# Interface mutations in a nanobody designed against a DUF951 protein

The starting design was a 116-residue nanobody (VHH) modelled against the strands and adjoining loops of a DUF951 domain-containing protein from the Terrabacteria group.

Target sequence: MAEKLYIGDVVEMRKAHPCGGTLWTVVRVGADIGLVCQTCGRRVLLPRRRFAHQAKRFVARGSPPEGAADETK

Starting binder: QLQLVESGGGLVQAGGSMRLSCAASGSIINYMDGWHRQAPGKQRELVAAILNGNTYYDDSVKGRFTISRDNTKNTVYLQMNSLKVEDTAVYYCARLDLTEDGVMYWGQGTQVTVSS

Computed backbone of the complex, before any changes:
Amino acid sequence: MAEKLYIGDVVEMRKAHPCGGTLWTVVRVGADIGLVCQTCGRRVLLPRRRFAHQAKRFVARGSPPEGAADETK
Amino acid sequence: QLQLVESGGGLVQAGGSMRLSCAASGSIINYMDGWHRQAPGKQRELVAAILNGNTYYDDSVKGRFTISRDNTKNTVYLQMNSLKVEDTAVYYCARLDLTEDGVMYWGQGTQVTVSS
């Protein structure tokens, strides 16, 4: 998945979390990608390469980077 | 401390409408609000979410449900129209803190029952 990630993106993953959920929200974009499962609320960190392999599609997008108000968060 | 209180659930006939409310206490700087539901024997699923005016809806509710937020009341709404028996579930509001902690806060749930 080549698109830039934003905090608040909702991503459908190819395989379900053990709780059964497949939708995750991006809460961290750094060296690793922080994700929270929308089904159970569990937080995980994935290396970018693993995230790119496991992510199926974006189902909603968070703030775009051109939204300067998000710089300090 | 953040608290979420749902209201507005109950019994409604198929084809009817209902509005759920979720009043939040406390303050969160960066958050995503959502409504989830869990029917008997099924896992909880995200129904609708809202962040900075951008919305998400599950395909099963698109065109029938509308999520909205009133920032002056710190309250999130789910307007449910054209209700179907399969919409029967316990509905939970949730608020996701979008900081590094990534904590998800849940309400206690409100029952929505749609009879035919």
């Amino acid at each position: 998945m080549a698109e830039k990630l934003y905090i608040g993106d909702v991503v459908e993953m190819r395989k379900a979390h053990p709780c059964g959920g497949t939708l995750w929200t991006v809460v961290r974009v750094g060296a690793d990608i922080g994700l929270v499962c929308q089904t159970c609320g569990r937080r995980v960190l994935l290396p970018r390469r693993r995230f790119a392999h496991q992510a199926k599609r974006f189902v909603a997008r968070g703030s775009p980077p051109e939204g300067a108000a998000d710089e300090t968060k | 401390q953040l608290q979420l209180v749902e209201s507005g659930g109950g019994l409604v006939q198929a084809g009817g409408s209902m509005r759920l409310s979720c009043a939040a206490s406390g303050s969160i700087i960066n958050y995503m609000d959502g409504w989830h539901r869990q029917a008997p024997g099924k896992q909880r699923e995200l129904v609708a979410a809202i962040l900075n005016g951008n919305t998400y809806y599950d395909d099963s509710v698109k065109g029938r449900f509308t999520i909205s937020r009133d920032n002056t009341k710190n309250t999130v709404y789910l307007q449910m129209n054209s209700l179907k028996v399969e919409d029967t579930a316990v509905y939970y509001c949730a608020r996701l803190d979008l900081t590094e902690d990534g904590v998800m806060y849940w309400g206690q749930g409100t029952q929505v029952t749609v009879s035919s």

All structures and outcomes described here were computed rather than measured. Numbering is sequential along each chain and follows no antibody scheme.

In the binder, CDR1 residue M32 lay against target G8, V10 and T25. CDR2 met target G8, L23, V59, R61 and G62, while CDR3 covered a surface that included target I7, T25, V27, V36 and G41. The framework also took part, with H36 hydrogen bonded to target Q38.

## Candidate 1: G102S

Predicted binding worsened greatly with G102S in CDR3. The glycine had only grazed target V27, V36 and R43, yet the serine variant could not be placed reliably. Such light contacts do not explain the loss, although the loop may need glycine's small size or backbone freedom.

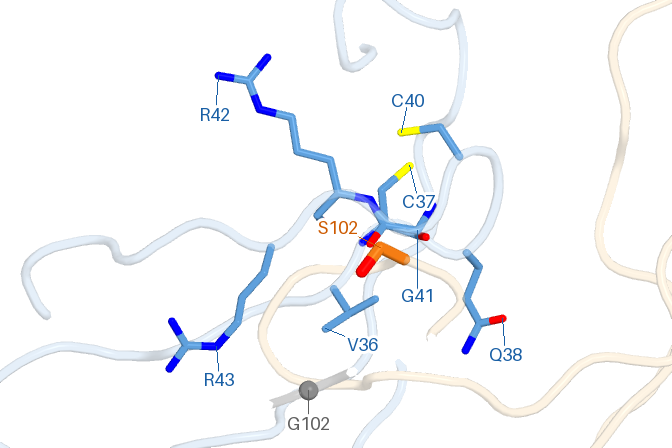
G102S laid onto the earlier pose, with the old residue gray, the new side chain orange and target residues, including V36 and R43, blue. Each close-up shows one of several predicted models, with close polar atoms joined by dashes; the text counts only contacts that most of the models share.

## Candidate 2: N54T

Introducing N54T into CDR2 left predicted affinity about unchanged. The asparagine had hydrogen bonded to the backbone of target R61, which threonine only brushed, suggesting that this bond contributed little. The mutation was not kept.

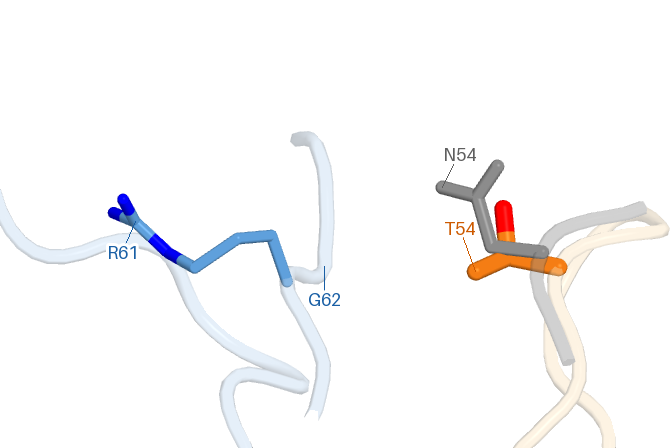
N54T beside target R61 and G62.

## Candidate 3: M104Y

The computed result for M104Y in CDR3 was a loss of binding. Methionine had rested against target Q38 and G41, and no dependable pose emerged with tyrosine. A rigid aromatic ring may fit this target loop less readily than a slender, flexible chain.

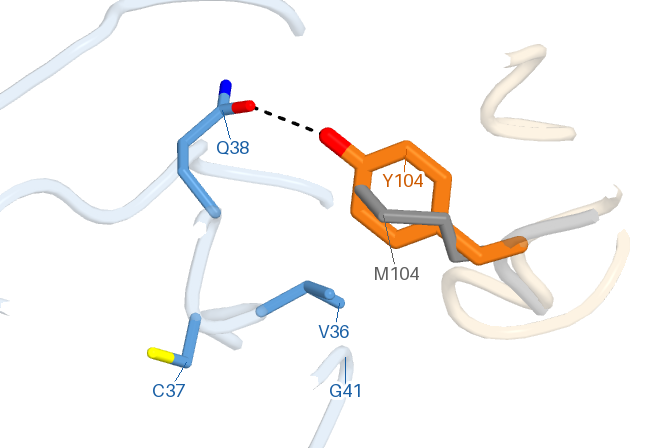
M104Y with target V36, C37, Q38 and G41.

## Candidate 4: L96W

In predicted binding, L96W in CDR3 made the binder far inferior to the best design so far. Leucine had sat on a largely nonpolar patch formed by target T25, V27 and V36. The variant's placement was uncertain, plausibly because the much larger indole had no room there.

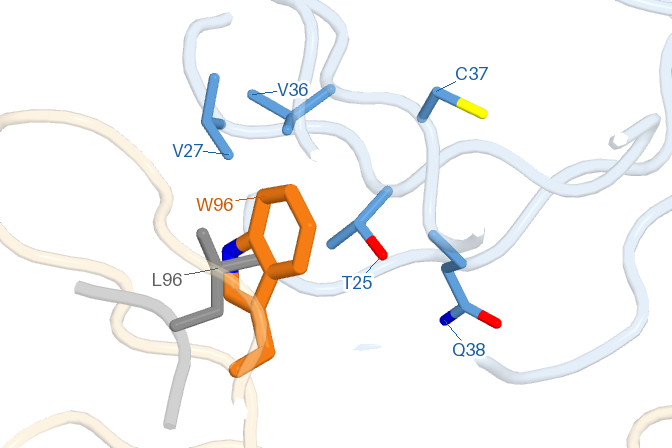
L96W near target T25, V27 and V36.

## Candidate 5: Y56E

When Y56E was introduced into CDR2, binding was predicted to weaken sharply. Tyrosine had covered target L23 and V59, whereas the glutamate variant found no convincing pose. A carboxylate would be costly to bury against these hydrocarbon side chains, which may account for the loss.

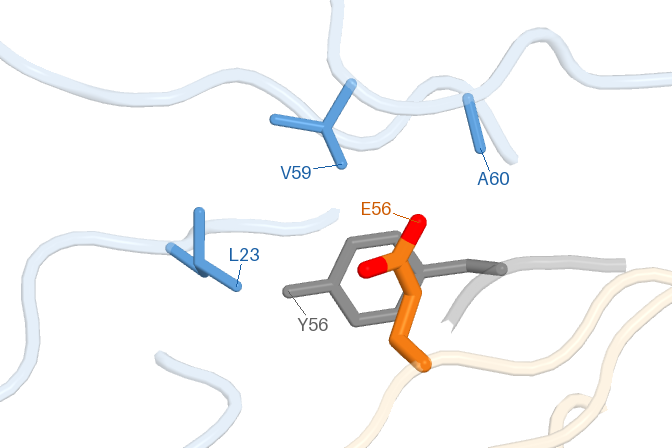
Y56E with target L23, V59 and A60.

## Candidate 6: M104K

Modelled binding worsened greatly with M104K in CDR3. The methionine had met target Q38 and G41, but lysine gave no trustworthy complex to compare. Because lysine is similarly flexible, this result and the tyrosine result together suggested a need for a side chain both slim and uncharged. The starting design remained the best so far.

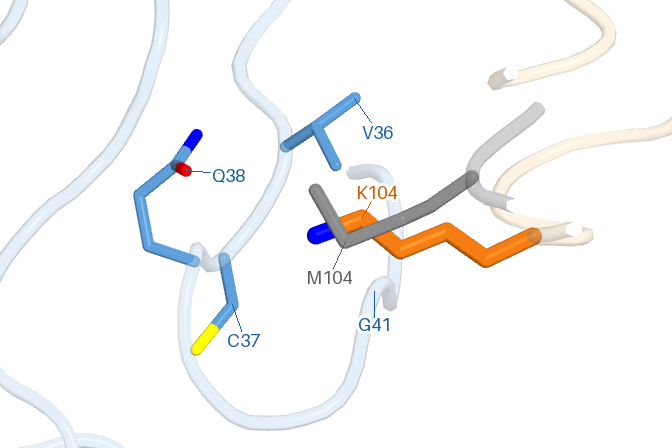
M104K with target V36, C37, Q38 and G41.

## Candidate 7: M32Q

Introducing M32Q into CDR1 increased predicted affinity. Methionine had simply leaned on target G8, V10 and T25, whereas glutamine hydrogen bonded to the G8 backbone and to target T25 and Q38. Its amide offers a donor and an acceptor at a similar reach, and probably satisfied polar groups that methionine only covered.

Elsewhere, binder D101 gained a salt bridge with target R28, and binder G102 gained a backbone hydrogen bond to target R43. M32Q was carried forward.

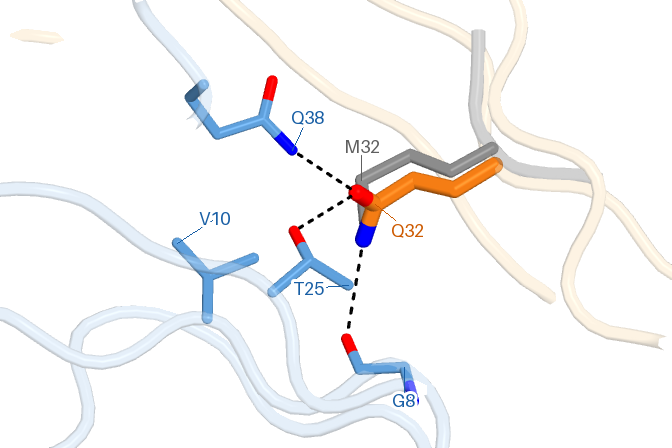
M32Q among target G8, V10, T25 and Q38.

## Candidate 8: N54F

The computed result for N54F in CDR2 was a gain in binding. Asparagine's hydrogen bonds to the backbone of target R61 and S63 gave way to a ring resting on target V59. As the threonine variant had hinted, polar bonding here seemed dispensable, and covering the valine was apparently worth more.

The wider interface also shifted. Binder L51 reached target V10, binder N52 bonded to the target G8 backbone, and binder H36 met target T39 while losing a hydrogen bond to Q38. Framework residues Q43 and L46 left target G20 and L23, respectively. N54F was kept alongside M32Q.

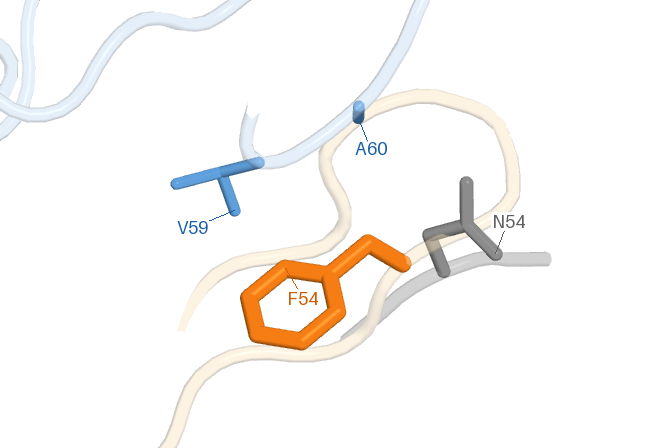
N54F with target V59 and A60, the previous binder laid onto the new pose.

## Candidate 9: I29S, Y56W and D101N

In predicted binding, I29S, Y56W and D101N together made the binder superior to the best design so far. CDR1 position 29 had no persistent target contact before or after. In CDR2, tryptophan preserved the aromatic contact that tyrosine had made with target L23. In CDR3, D101N gave up the salt bridge to target R28 and a backbone hydrogen bond to target R43, leaving only glancing contact with V27 and R43.

The contacts did not explain the gain, and no single mutation could be credited. All three were carried forward.

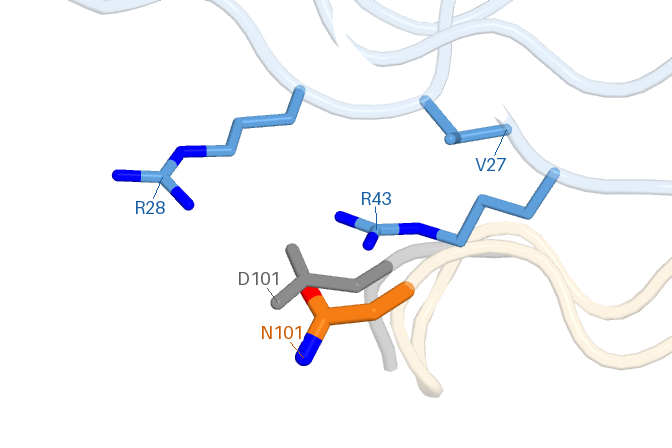
D101N with target V27, R28 and R43.

## Candidate 10: Q32R

With Q32R introduced into CDR1, binding was expected to weaken greatly. Glutamine had linked the target G8 backbone, T25 and Q38, and the arginine variant had no reliable placement. Arginine is longer and charged, and its side chain cannot accept hydrogen bonds, so it probably could not stand in for the amide.

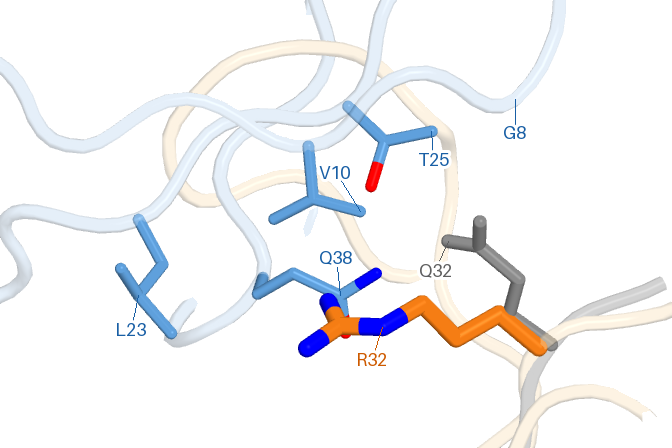
Q32R laid onto the earlier pose, near target G8, T25 and Q38.

## Candidate 11: G53E, F54N and W56Y

Predicted binding worsened greatly with G53E, F54N and W56Y in CDR2. Position 53 made no lasting target contact in either form. The restored N54 bonded to the target R61 backbone instead of covering V59 and A60, while Y56 kept target L23 and added V59.

Binder L51 slid from target V10 back to G8 and G62, and binder N52 lost its bond to G8. This return toward the earlier arrangement may explain the loss, but the mutations' effects could not be separated, and none was kept.

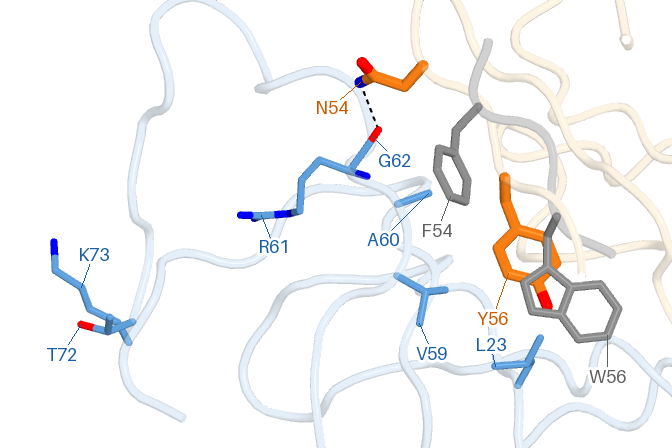
W56Y and F54N with target residues including L23, V59, A60 and R61.

## Candidate 12: Y31A, Q32W and F54N

Introducing Y31A, Q32W and F54N greatly decreased predicted affinity. CDR1 position 31 had no stable contact either way. Its neighbour W32 still bonded to the target G8 backbone and lay against G8, V10 and A60, but lacked glutamine's bonds to target T25 and Q38. F54N again traded target V59 and A60 for a bond to R61.

Binder L98 gained target I7, but binder L51 left target V10 and binder N52 lost its bonds to the target backbone. No individual mutation could be blamed, and the set was dropped.

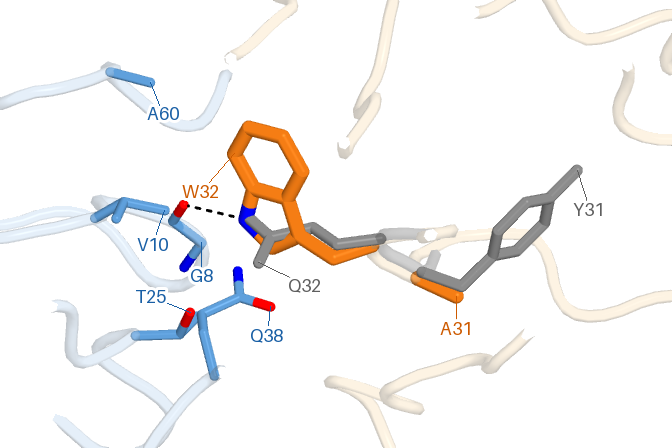
Q32W and Y31A with target G8, V10, T25, Q38 and A60.

## Candidate 13: L51N

The computed result for L51N in CDR2 was a large loss of binding. Leucine had nestled against target V10 and A60, whereas asparagine only skimmed target G8 and G62. The adjacent binder N52 also lost its bonds to the backbone of target G8 and R61. Since the two side chains are similar in size, leucine's nonpolar character probably helped seat this loop.

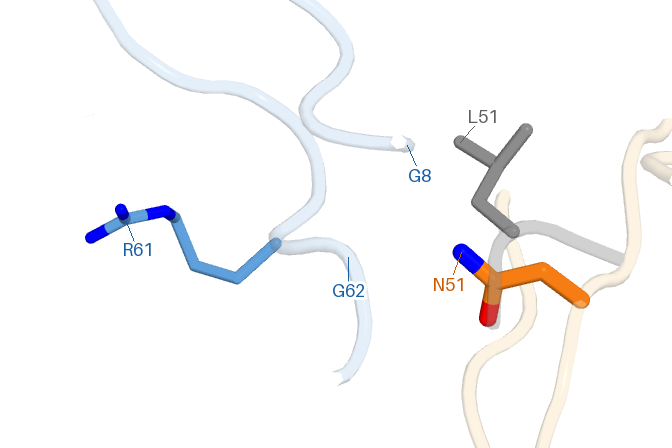
L51N with target G8, R61 and G62, the previous binder laid onto the new pose.

## Candidate 14: N52H

In modelled binding, N52H in CDR2 made the binder far inferior to the best design so far. Asparagine had bridged the backbones of target G8 and R61 with hydrogen bonds, while histidine made only faint contact with R61. The bulkier ring presumably could not present its polar groups in the same geometry.

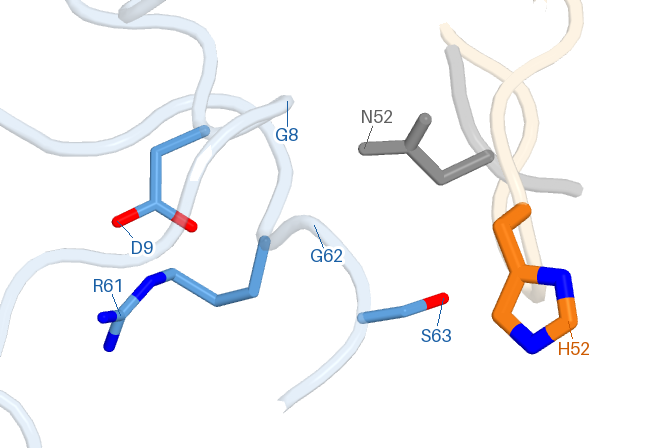
N52H near target G8, D9, R61 and G62.

## Candidate 15: Q32L

When Q32L was introduced into CDR1, binding was predicted to weaken sharply. Leucine lay against target Q38 but could not replace glutamine's hydrogen bonds to G8, T25 and Q38. Binder L46 and L96 gained contact with target Q38 and V27, respectively, but binder L51 left target V10 and binder N52 lost its bonds to the target backbone. Q32 therefore seemed to help position CDR2 as well.

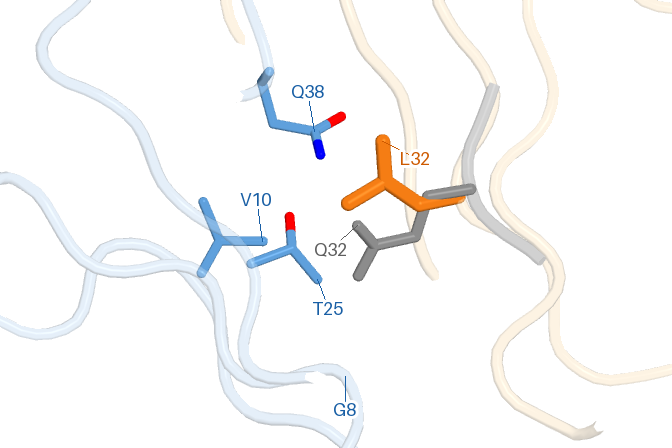
Q32L among target G8, V10, T25 and Q38.

## Candidate 16: N30S, D33E and N101D

Predicted binding worsened greatly with N30S, D33E and N101D. The CDR1 residues N30 and D33 had made no sustained target contact, and N101 in CDR3 had only grazed target V27 and R43. The variant could not be positioned with confidence, and the contacts left both the cause and the responsible mutation unresolved.

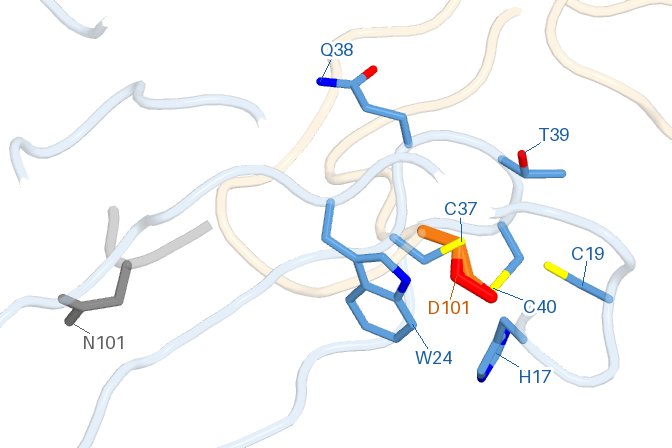
N101D laid onto the earlier pose, with target residues including H17, W24, Q38 and C40.

## Resulting design

The best design overall was candidate 9, carrying I29S, M32Q, N54F, Y56W and D101N. Its predicted binding was far better than that of the starting design, although confidence in the modelled interface was moderate.

Final binder: QLQLVESGGGLVQAGGSMRLSCAASGSISNYQDGWHRQAPGKQRELVAAILNGFTWYDDSVKGRFTISRDNTKNTVYLQMNSLKVEDTAVYYCARLDLTENGVMYWGQGTQVTVSS

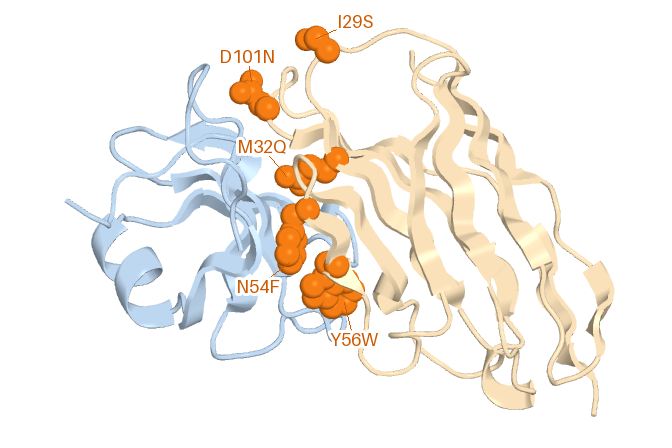
The whole final complex, with the target pale blue, the binder pale orange and side chains that differ from the start as orange spheres.

## What the predictions favored

The predictions favored neutral amides at binder positions 32 and 52: glutamine to link target G8, T25 and Q38, and asparagine to bridge the backbones of target G8 and R61. Around these they favored hydrophobic coverage, with binder L51 on target V10 and A60, F54 on target V59 and A60, and an aromatic residue at 56 on target L23. In CDR3 they preferred leucine at 96 against target T25 and V36, methionine at 104 against target Q38 and G41, and glycine at 102.

Changes to avoid, on this evidence, were the charged residues tried at binder positions 32, 56 and 104, large rings at 96 and 104, a polar residue at 51, and replacement of either key amide. The salt bridge to target R28 and the hydrogen bonds from binder position 54 appeared expendable. Overall, the models favored well-placed amides surrounded by snug, uncharged side chains.